Designing a nanobody against an arsenate reductase family protein

The target was an arsenate reductase family protein from a Myxococcales bacterium.

Target sequence: MITLYGIPNCGSVKKAKDWLKDKGIDFQEVNWKKRPITRSEMSRFVEVKGLDVILNRRGMTWRKLGLKDQNLSPGELLDQLLEHQGLMKRPVIDKGGALIVGYDADAYEDFF

Starting nanobody, numbered sequentially along the chain: EVQLVESGGGLVQAGGSLRLSCVASGIISSSNALAWYRQPPGNERDWVATIEGGYTIYADSVKGRFTVSRDNAKNTLYLQMNSLEPEDTATYYCWDITLDIWGQGTLVTVSS

Here is the predicted structure of the unmutated complex.
Amino acid sequence: MITLYGIPNCGSVKKAKDWLKDKGIDFQEVNWKKRPITRSEMSRFVEVKGLDVILNRRGMTWRKLGLKDQNLSPGELLDQLLEHQGLMKRPVIDKGGALIVGYDADAYEDFF
Amino acid sequence: EVQLVESGGGLVQAGGSLRLSCVASGIISSSNALAWYRQPPGNERDWVATIEGGYTIYADSVKGRFTVSRDNAKNTLYLQMNSLEPEDTATYYCWDITLDIWGQGTLVTVSS
């Protein structure tokens, strides 16, 4: 089972979906605006990839919340991710427990 | 087979309060992600709140007014709705996200 987590109006998400469709790869899509990522799912993403990979420190949500200057612990950052899921890099794709984050066509060739 | 049954809906005046219940027919793990959704007349279902292992997250439109909780001993999920507005009028559904099981819904009507 392949599951893609993201929002539909994101360029990286569109590129990832187009790549999967062009390769004939079936997947389920989770739009976190309609179904928030659960605590279990987000905790696993962070455990597998680490906060530095999962957090989008270049995004608008990160800047709006002023998180750069708050010196938050890893647990506090996870709480922020759960509260404001726009902090997550997109997409996150789960292939049978293995994760890939963001869109990178070369990395996708090795991963899928 | 676990089934979810909502109750507690009804007619209430703006500014009033209601408490919804969602009773499971069998034991549901305390770690399951449980959610409330609502479907306003003629609209899609919208996410309201999620509880997972005591961790709670709310839609912006209901923060500060609604509280989700559960009583594991009674296999019951609750939604306390305060300061109700006509825009809160909807059929409210509970969903066990982990098991992918929906209740039948309970209608809440908020009159102005």

All structures and outcomes below were computed rather than measured, and remain unverified predictions.

Design 1. The change E52→I, in the binder's CDR2, was predicted to impair binding relative to the parent, the best design so far (here the starting nanobody). It replaced a carboxylate with a branched hydrocarbon. Neither molecule could be placed reliably on the target, so no contact explained the difference.

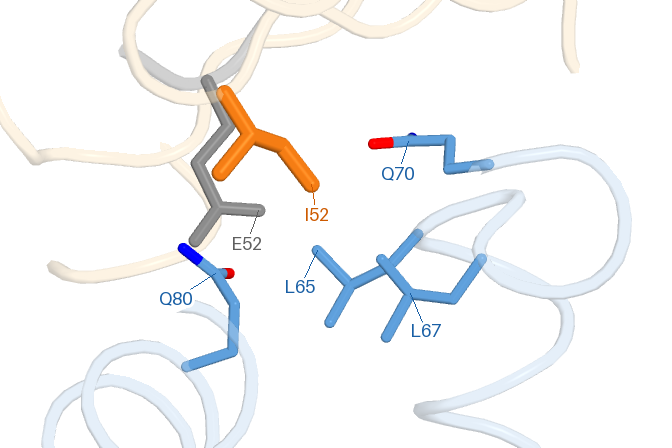
E52→I overlaid near target L65, L67, Q70 and Q80, with the old side chain gray, the new one orange and target residues blue. Here and below, any dashes link polar atoms that lie close in one sampled model; the text goes by what most predictions agree on, which may be fewer bonds.

Design 2. With E52→L, the modelled interaction became weaker. Leucine branches farther from the backbone than isoleucine but is similarly nonpolar, and the binding position remained uncertain.

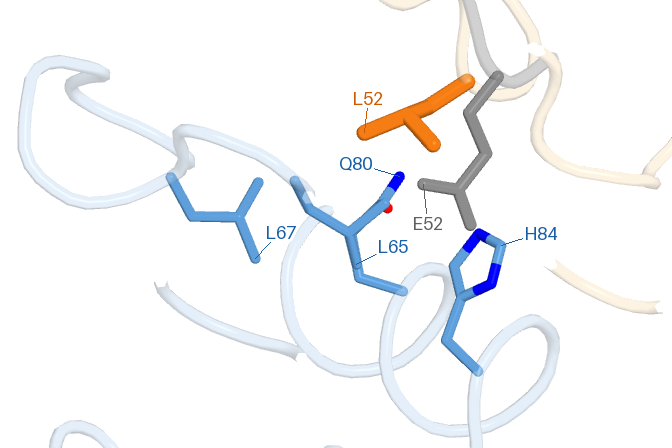
E52→L overlaid near target L65, L67, Q80 and H84.

Design 3. A33→V, in CDR1, was predicted to be tolerated, with no real gain. The two extra methyl groups did not settle the nanobody on the target, and the parent was kept.

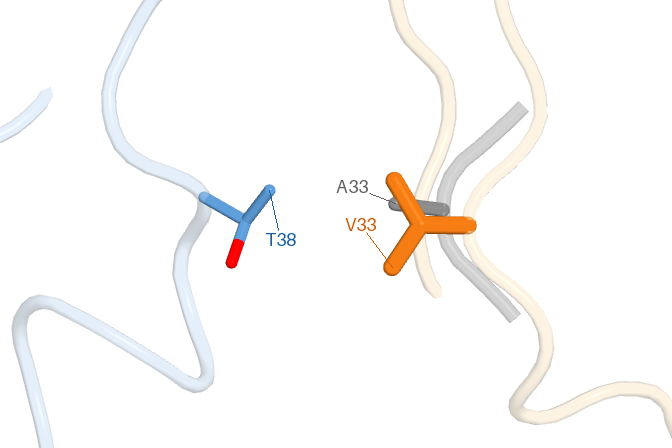
A33→V beside target T38.

Design 4. The predicted effect of E52→V was negative, again without a dependable binding position. Three aliphatic residues had now fared worse than glutamate, suggesting that its polar character mattered.

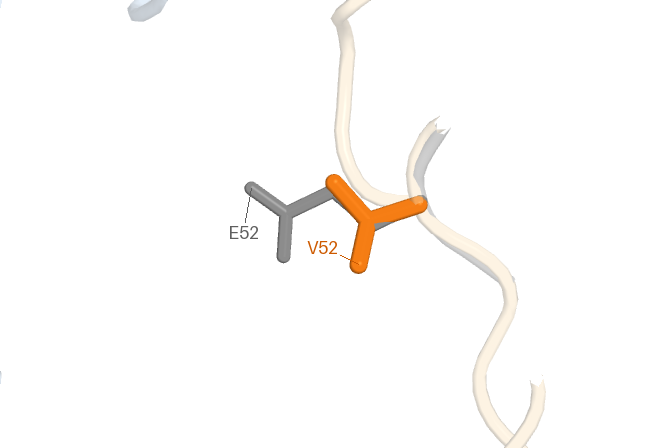
E52→V overlaid, with no target residue close enough to draw.

Design 5. E52→N + Y55→H + I57→F, all in CDR2, was predicted to be damaging. The set removed a charge, shrank one aromatic ring and introduced another. With no trustworthy complex to inspect, the loss could not be assigned to any one change.

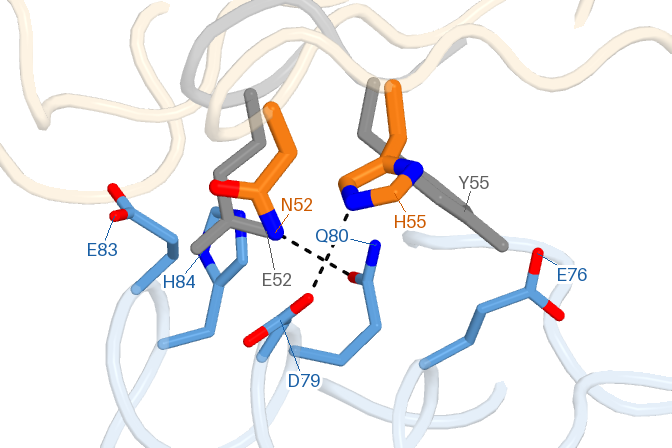
E52→N and Y55→H overlaid near target E76, D79, Q80, E83 and H84.

Design 6. I57→L, in CDR2, was predicted to improve binding greatly. A well-defined complex appeared for the first time, with L57 resting against target P36, in a loop, and E83, in a helix. Binder E52 hydrogen-bonded to the target backbone at R39 and S40, Y55 lay against target R39 and L82, and A33 and I97 both touched target T38. Leucine and isoleucine are isomers, so shape rather than size probably mattered, perhaps in fitting against the proline ring. This design became the parent.

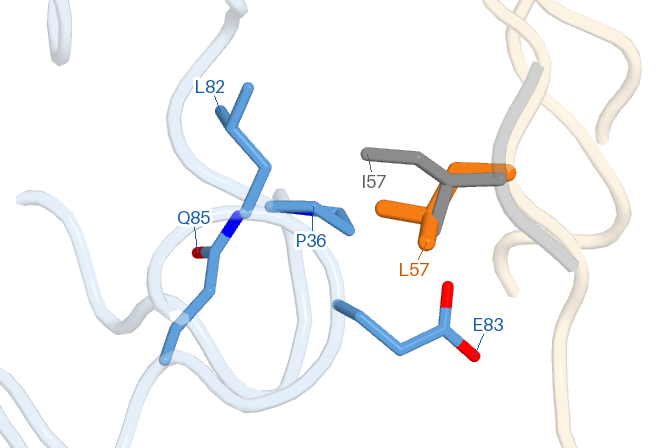
I57→L among target P36, L82, E83 and Q85.

Design 7. A33→W + Y55→R + L57→S made the modelled interaction much weaker, and the defined binding position was lost. Tryptophan may have been too bulky where alanine had met target T38, arginine brought a like charge toward target R39, and serine offered little surface to target P36. Any of these could have contributed.

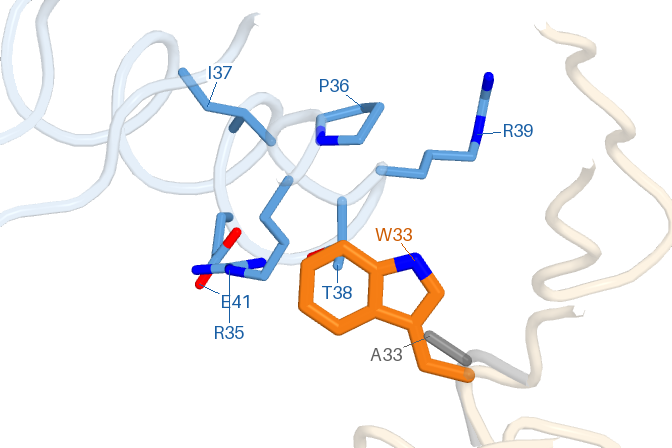
A33→W laid onto the parent's complex, near target R35, P36, T38 and R39.

Design 8. E52→R was predicted to impair binding severely. In the parent, E52 had leaned on target R39 and hydrogen-bonded both to the S40 side chain and to the backbone of R39 and S40. A carboxylate is a good acceptor for backbone NH groups, whereas arginine is a positively charged donor. That reversal probably explained why no reliable complex remained.

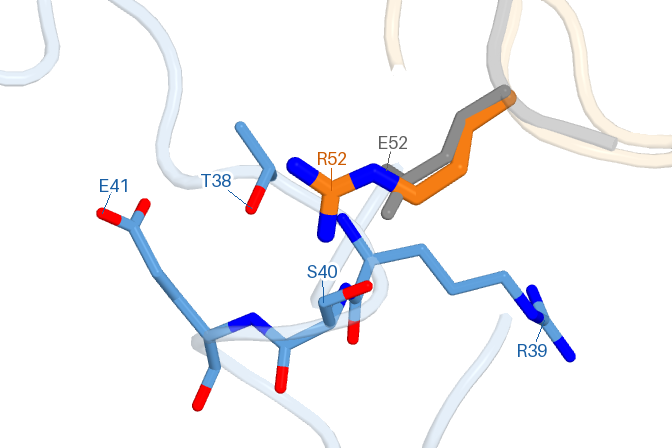
E52→R laid onto the parent's complex, near target T38, R39, S40 and E41.

Design 9. For E52→Q + Y55→I + L57→S, the predicted effect was strongly negative, and the nanobody no longer had a clear position. Glutamine kept the length of E52 without its charge, while the other changes reduced the surface available to target R39, L82, P36 and E83. Their separate costs were unresolved.

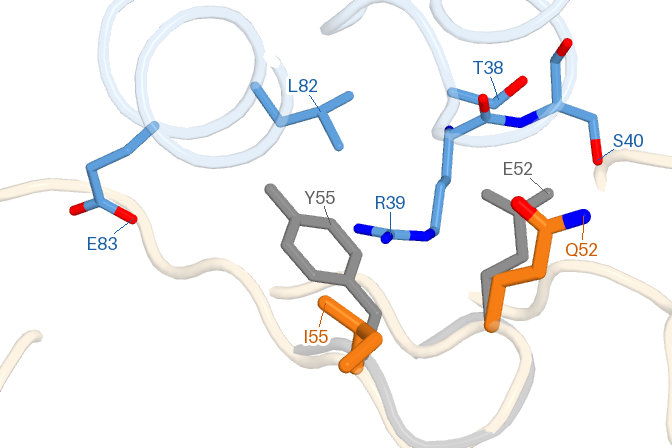
E52→Q and Y55→I laid onto the parent's complex, near target R39, S40, L82 and E83.

Design 10. Y55→I alone was predicted to be highly damaging. The tyrosine's contacts with target R39 and L82 gave way to an uncertain complex. Hydrophobicity was evidently not enough here: a flat ring can lie along an arginine and reach a neighbouring leucine, which the shorter isoleucine probably could not do.

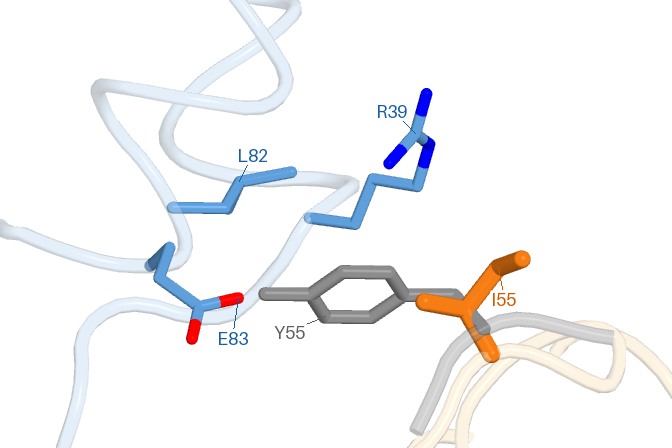
Y55→I near target R39, L82 and E83.

Design 11. The modelled interaction became far weaker with A33→D + Y55→E + I97→T, the last of these in CDR3. Both nonpolar contacts with target T38 were exchanged for polar groups, the ring at binder position 55 was removed, and no dependable placement survived. Any attraction between E55 and target R39 was apparently too little to rescue the combination.

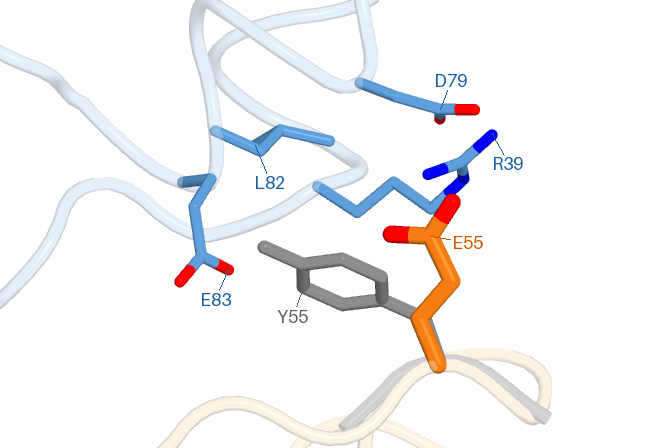
Y55→E laid onto the parent's complex, near target R39, D79, L82 and E83.

Design 12. Y55→W was predicted to be highly advantageous. Tryptophan kept the tyrosine's contacts with target R39 and L82 and also reached T38, while binder E52 gained close packing against target S40. The larger indole ring probably covered this patch more completely, joining the target's loop to the neighbouring helical surface. W55 was carried forward in the new parent.

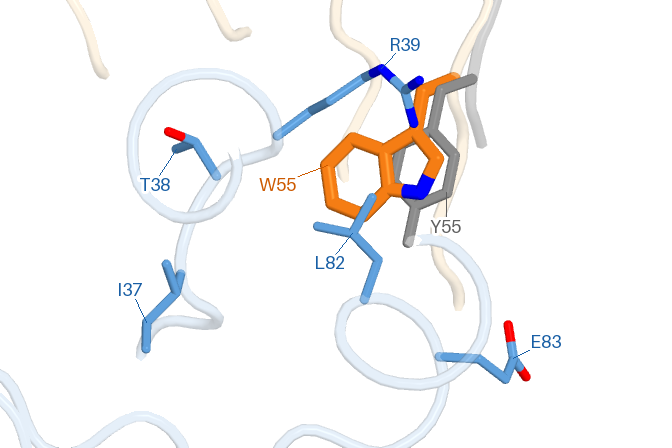
Y55→W among target I37, T38, R39, L82 and E83.

Design 13. G54→D + W55→R + L57→Y, all in CDR2, had a large negative predicted effect and left the complex poorly defined. G54 had made no consistent target contact, but the other changes replaced the indole beside target R39 with a positive charge and put a larger ring where leucine had met target P36 and E83. Losing W55 was a plausible cause, though it was not tested alone.

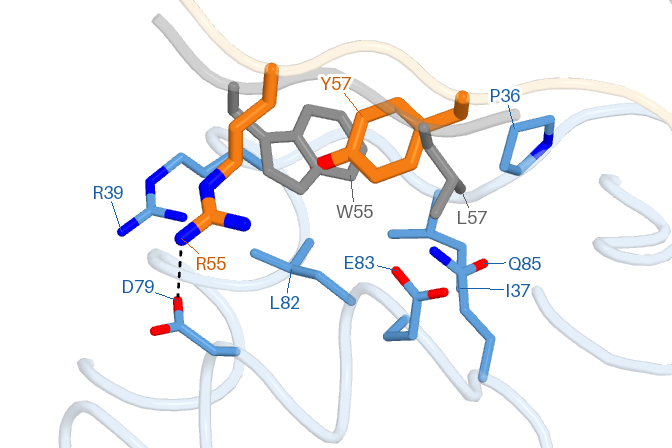
W55→R and L57→Y near target P36, R39, L82 and E83.

Design 14. G54→N + I97→Y + D100→N was predicted to improve binding. I97 had touched only target T38, whereas Y97 also lay against R35 and hydrogen-bonded to the backbone of P36. Tyrosine suits such a loop because it offers both a ring for packing and a hydroxyl for an exposed backbone group. Binder positions 54, in CDR2, and 100, in CDR3, had no lasting target contact before or after, and E52 lost its packing against target R39. Y97 was therefore the likeliest source of the gain, although it was not isolated. All three changes entered the parent.

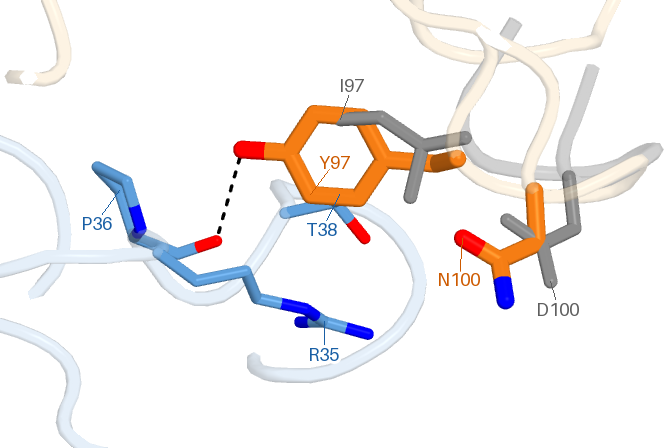
I97→Y and D100→N, with target R35, P36 and T38.

Design 15. With L57→D, the modelled interaction was much weaker. The contacts with target P36 and E83 disappeared, and aspartate only grazed target L82. A short, charged side chain is a poor partner for a proline ring, and it was probably also repelled by target E83.

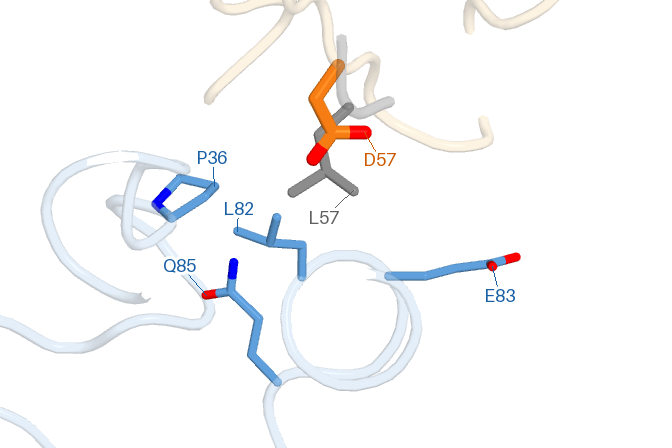
L57→D near target P36, L82, E83 and Q85.

Design 16. L57→I was predicted to be tolerated, leaving binding about the same. Isoleucine kept the contact with target E83 but not with P36. The opposite change had mattered greatly in design 6, and the contacts did not explain the difference. Perhaps W55 and Y97 now held the complex well enough for either isomer to serve. The parent retained L57.

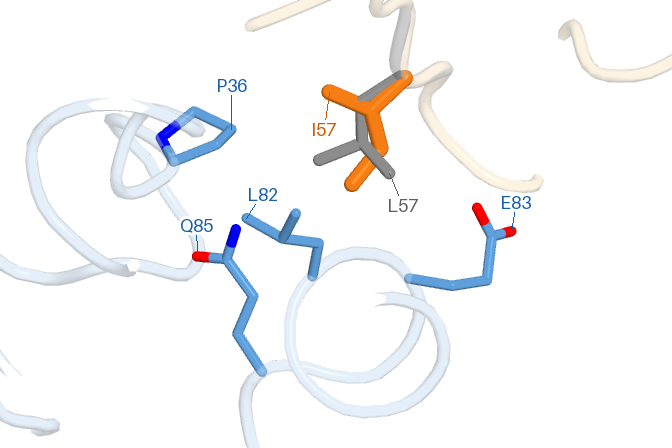
L57→I near target P36, L82, E83 and Q85.

Design 17. W55→Y + T56→A + Y97→I was predicted to impair binding greatly. Y55 still met target R39 and L82 but no longer T38, and I97 kept contact with target R35 and T38 but lacked the hydrogen bond to P36. Binder position 56, in CDR2, had no consistent contact with either side chain, and E52 regained its packing against target R39. The loss agreed with a role for both large aromatic residues, without separating their shares. The parent was kept.

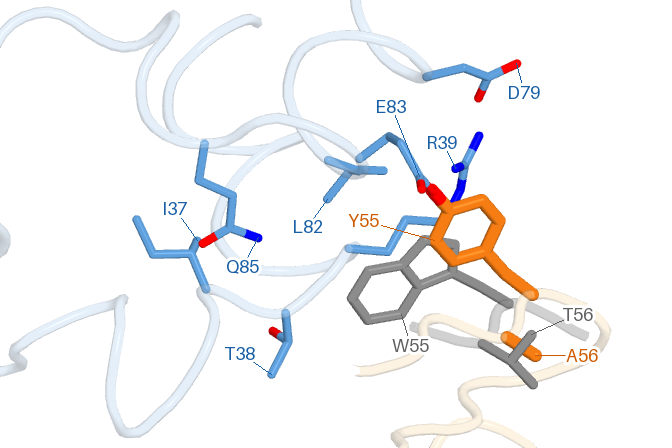
W55→Y and T56→A, with target T38, R39, L82 and E83.

The best overall was design 14, which carried G54→N + Y55→W + I57→L + I97→Y + D100→N. It had a well-defined modelled interface and was predicted to bind far better than the starting nanobody.

Final sequence: EVQLVESGGGLVQAGGSLRLSCVASGIISSSNALAWYRQPPGNERDWVATIEGNWTLYADSVKGRFTVSRDNAKNTLYLQMNSLEPEDTATYYCWDYTLNIWGQGTLVTVSS

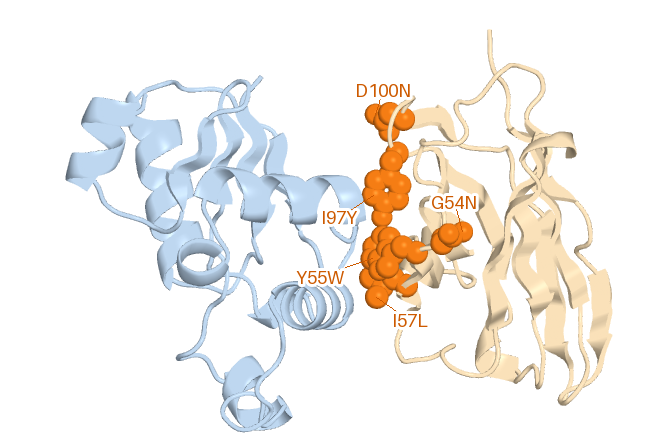
The final complex, with the target pale blue, the binder pale orange and the side chains that differ from the start as orange spheres.

The predictions favored a binder that covered the target loop from K34 to T38 and the adjoining helical residues R39, S40, L82 and E83. Three CDR2 positions were central: a glutamate at 52 to hydrogen-bond with target R39 and S40, a large aromatic at 55, best tryptophan, to span target T38, R39 and L82, and an aliphatic residue at 57 beside target P36 and E83. Leucine was preferred there at first, though isoleucine served in the mature interface. In CDR3, tyrosine at 97 appeared to suit the target loop, combining packing with a backbone hydrogen bond.

Several unchanged binder residues completed the modelled interface. A33 touched target T38 and W95 lay against target R35. In the framework, W47 met target P36, Y37 hydrogen-bonded to the backbone of target K34, and E44 and K63 formed salt bridges with target K34 and E83, respectively.

The predictions disfavored aliphatic residues or arginine at binder position 52, loss of the ring at 55, and aspartate at 57. Bulky or charged residues at 33 appeared only in unfavorable combinations, so the case against them was less certain.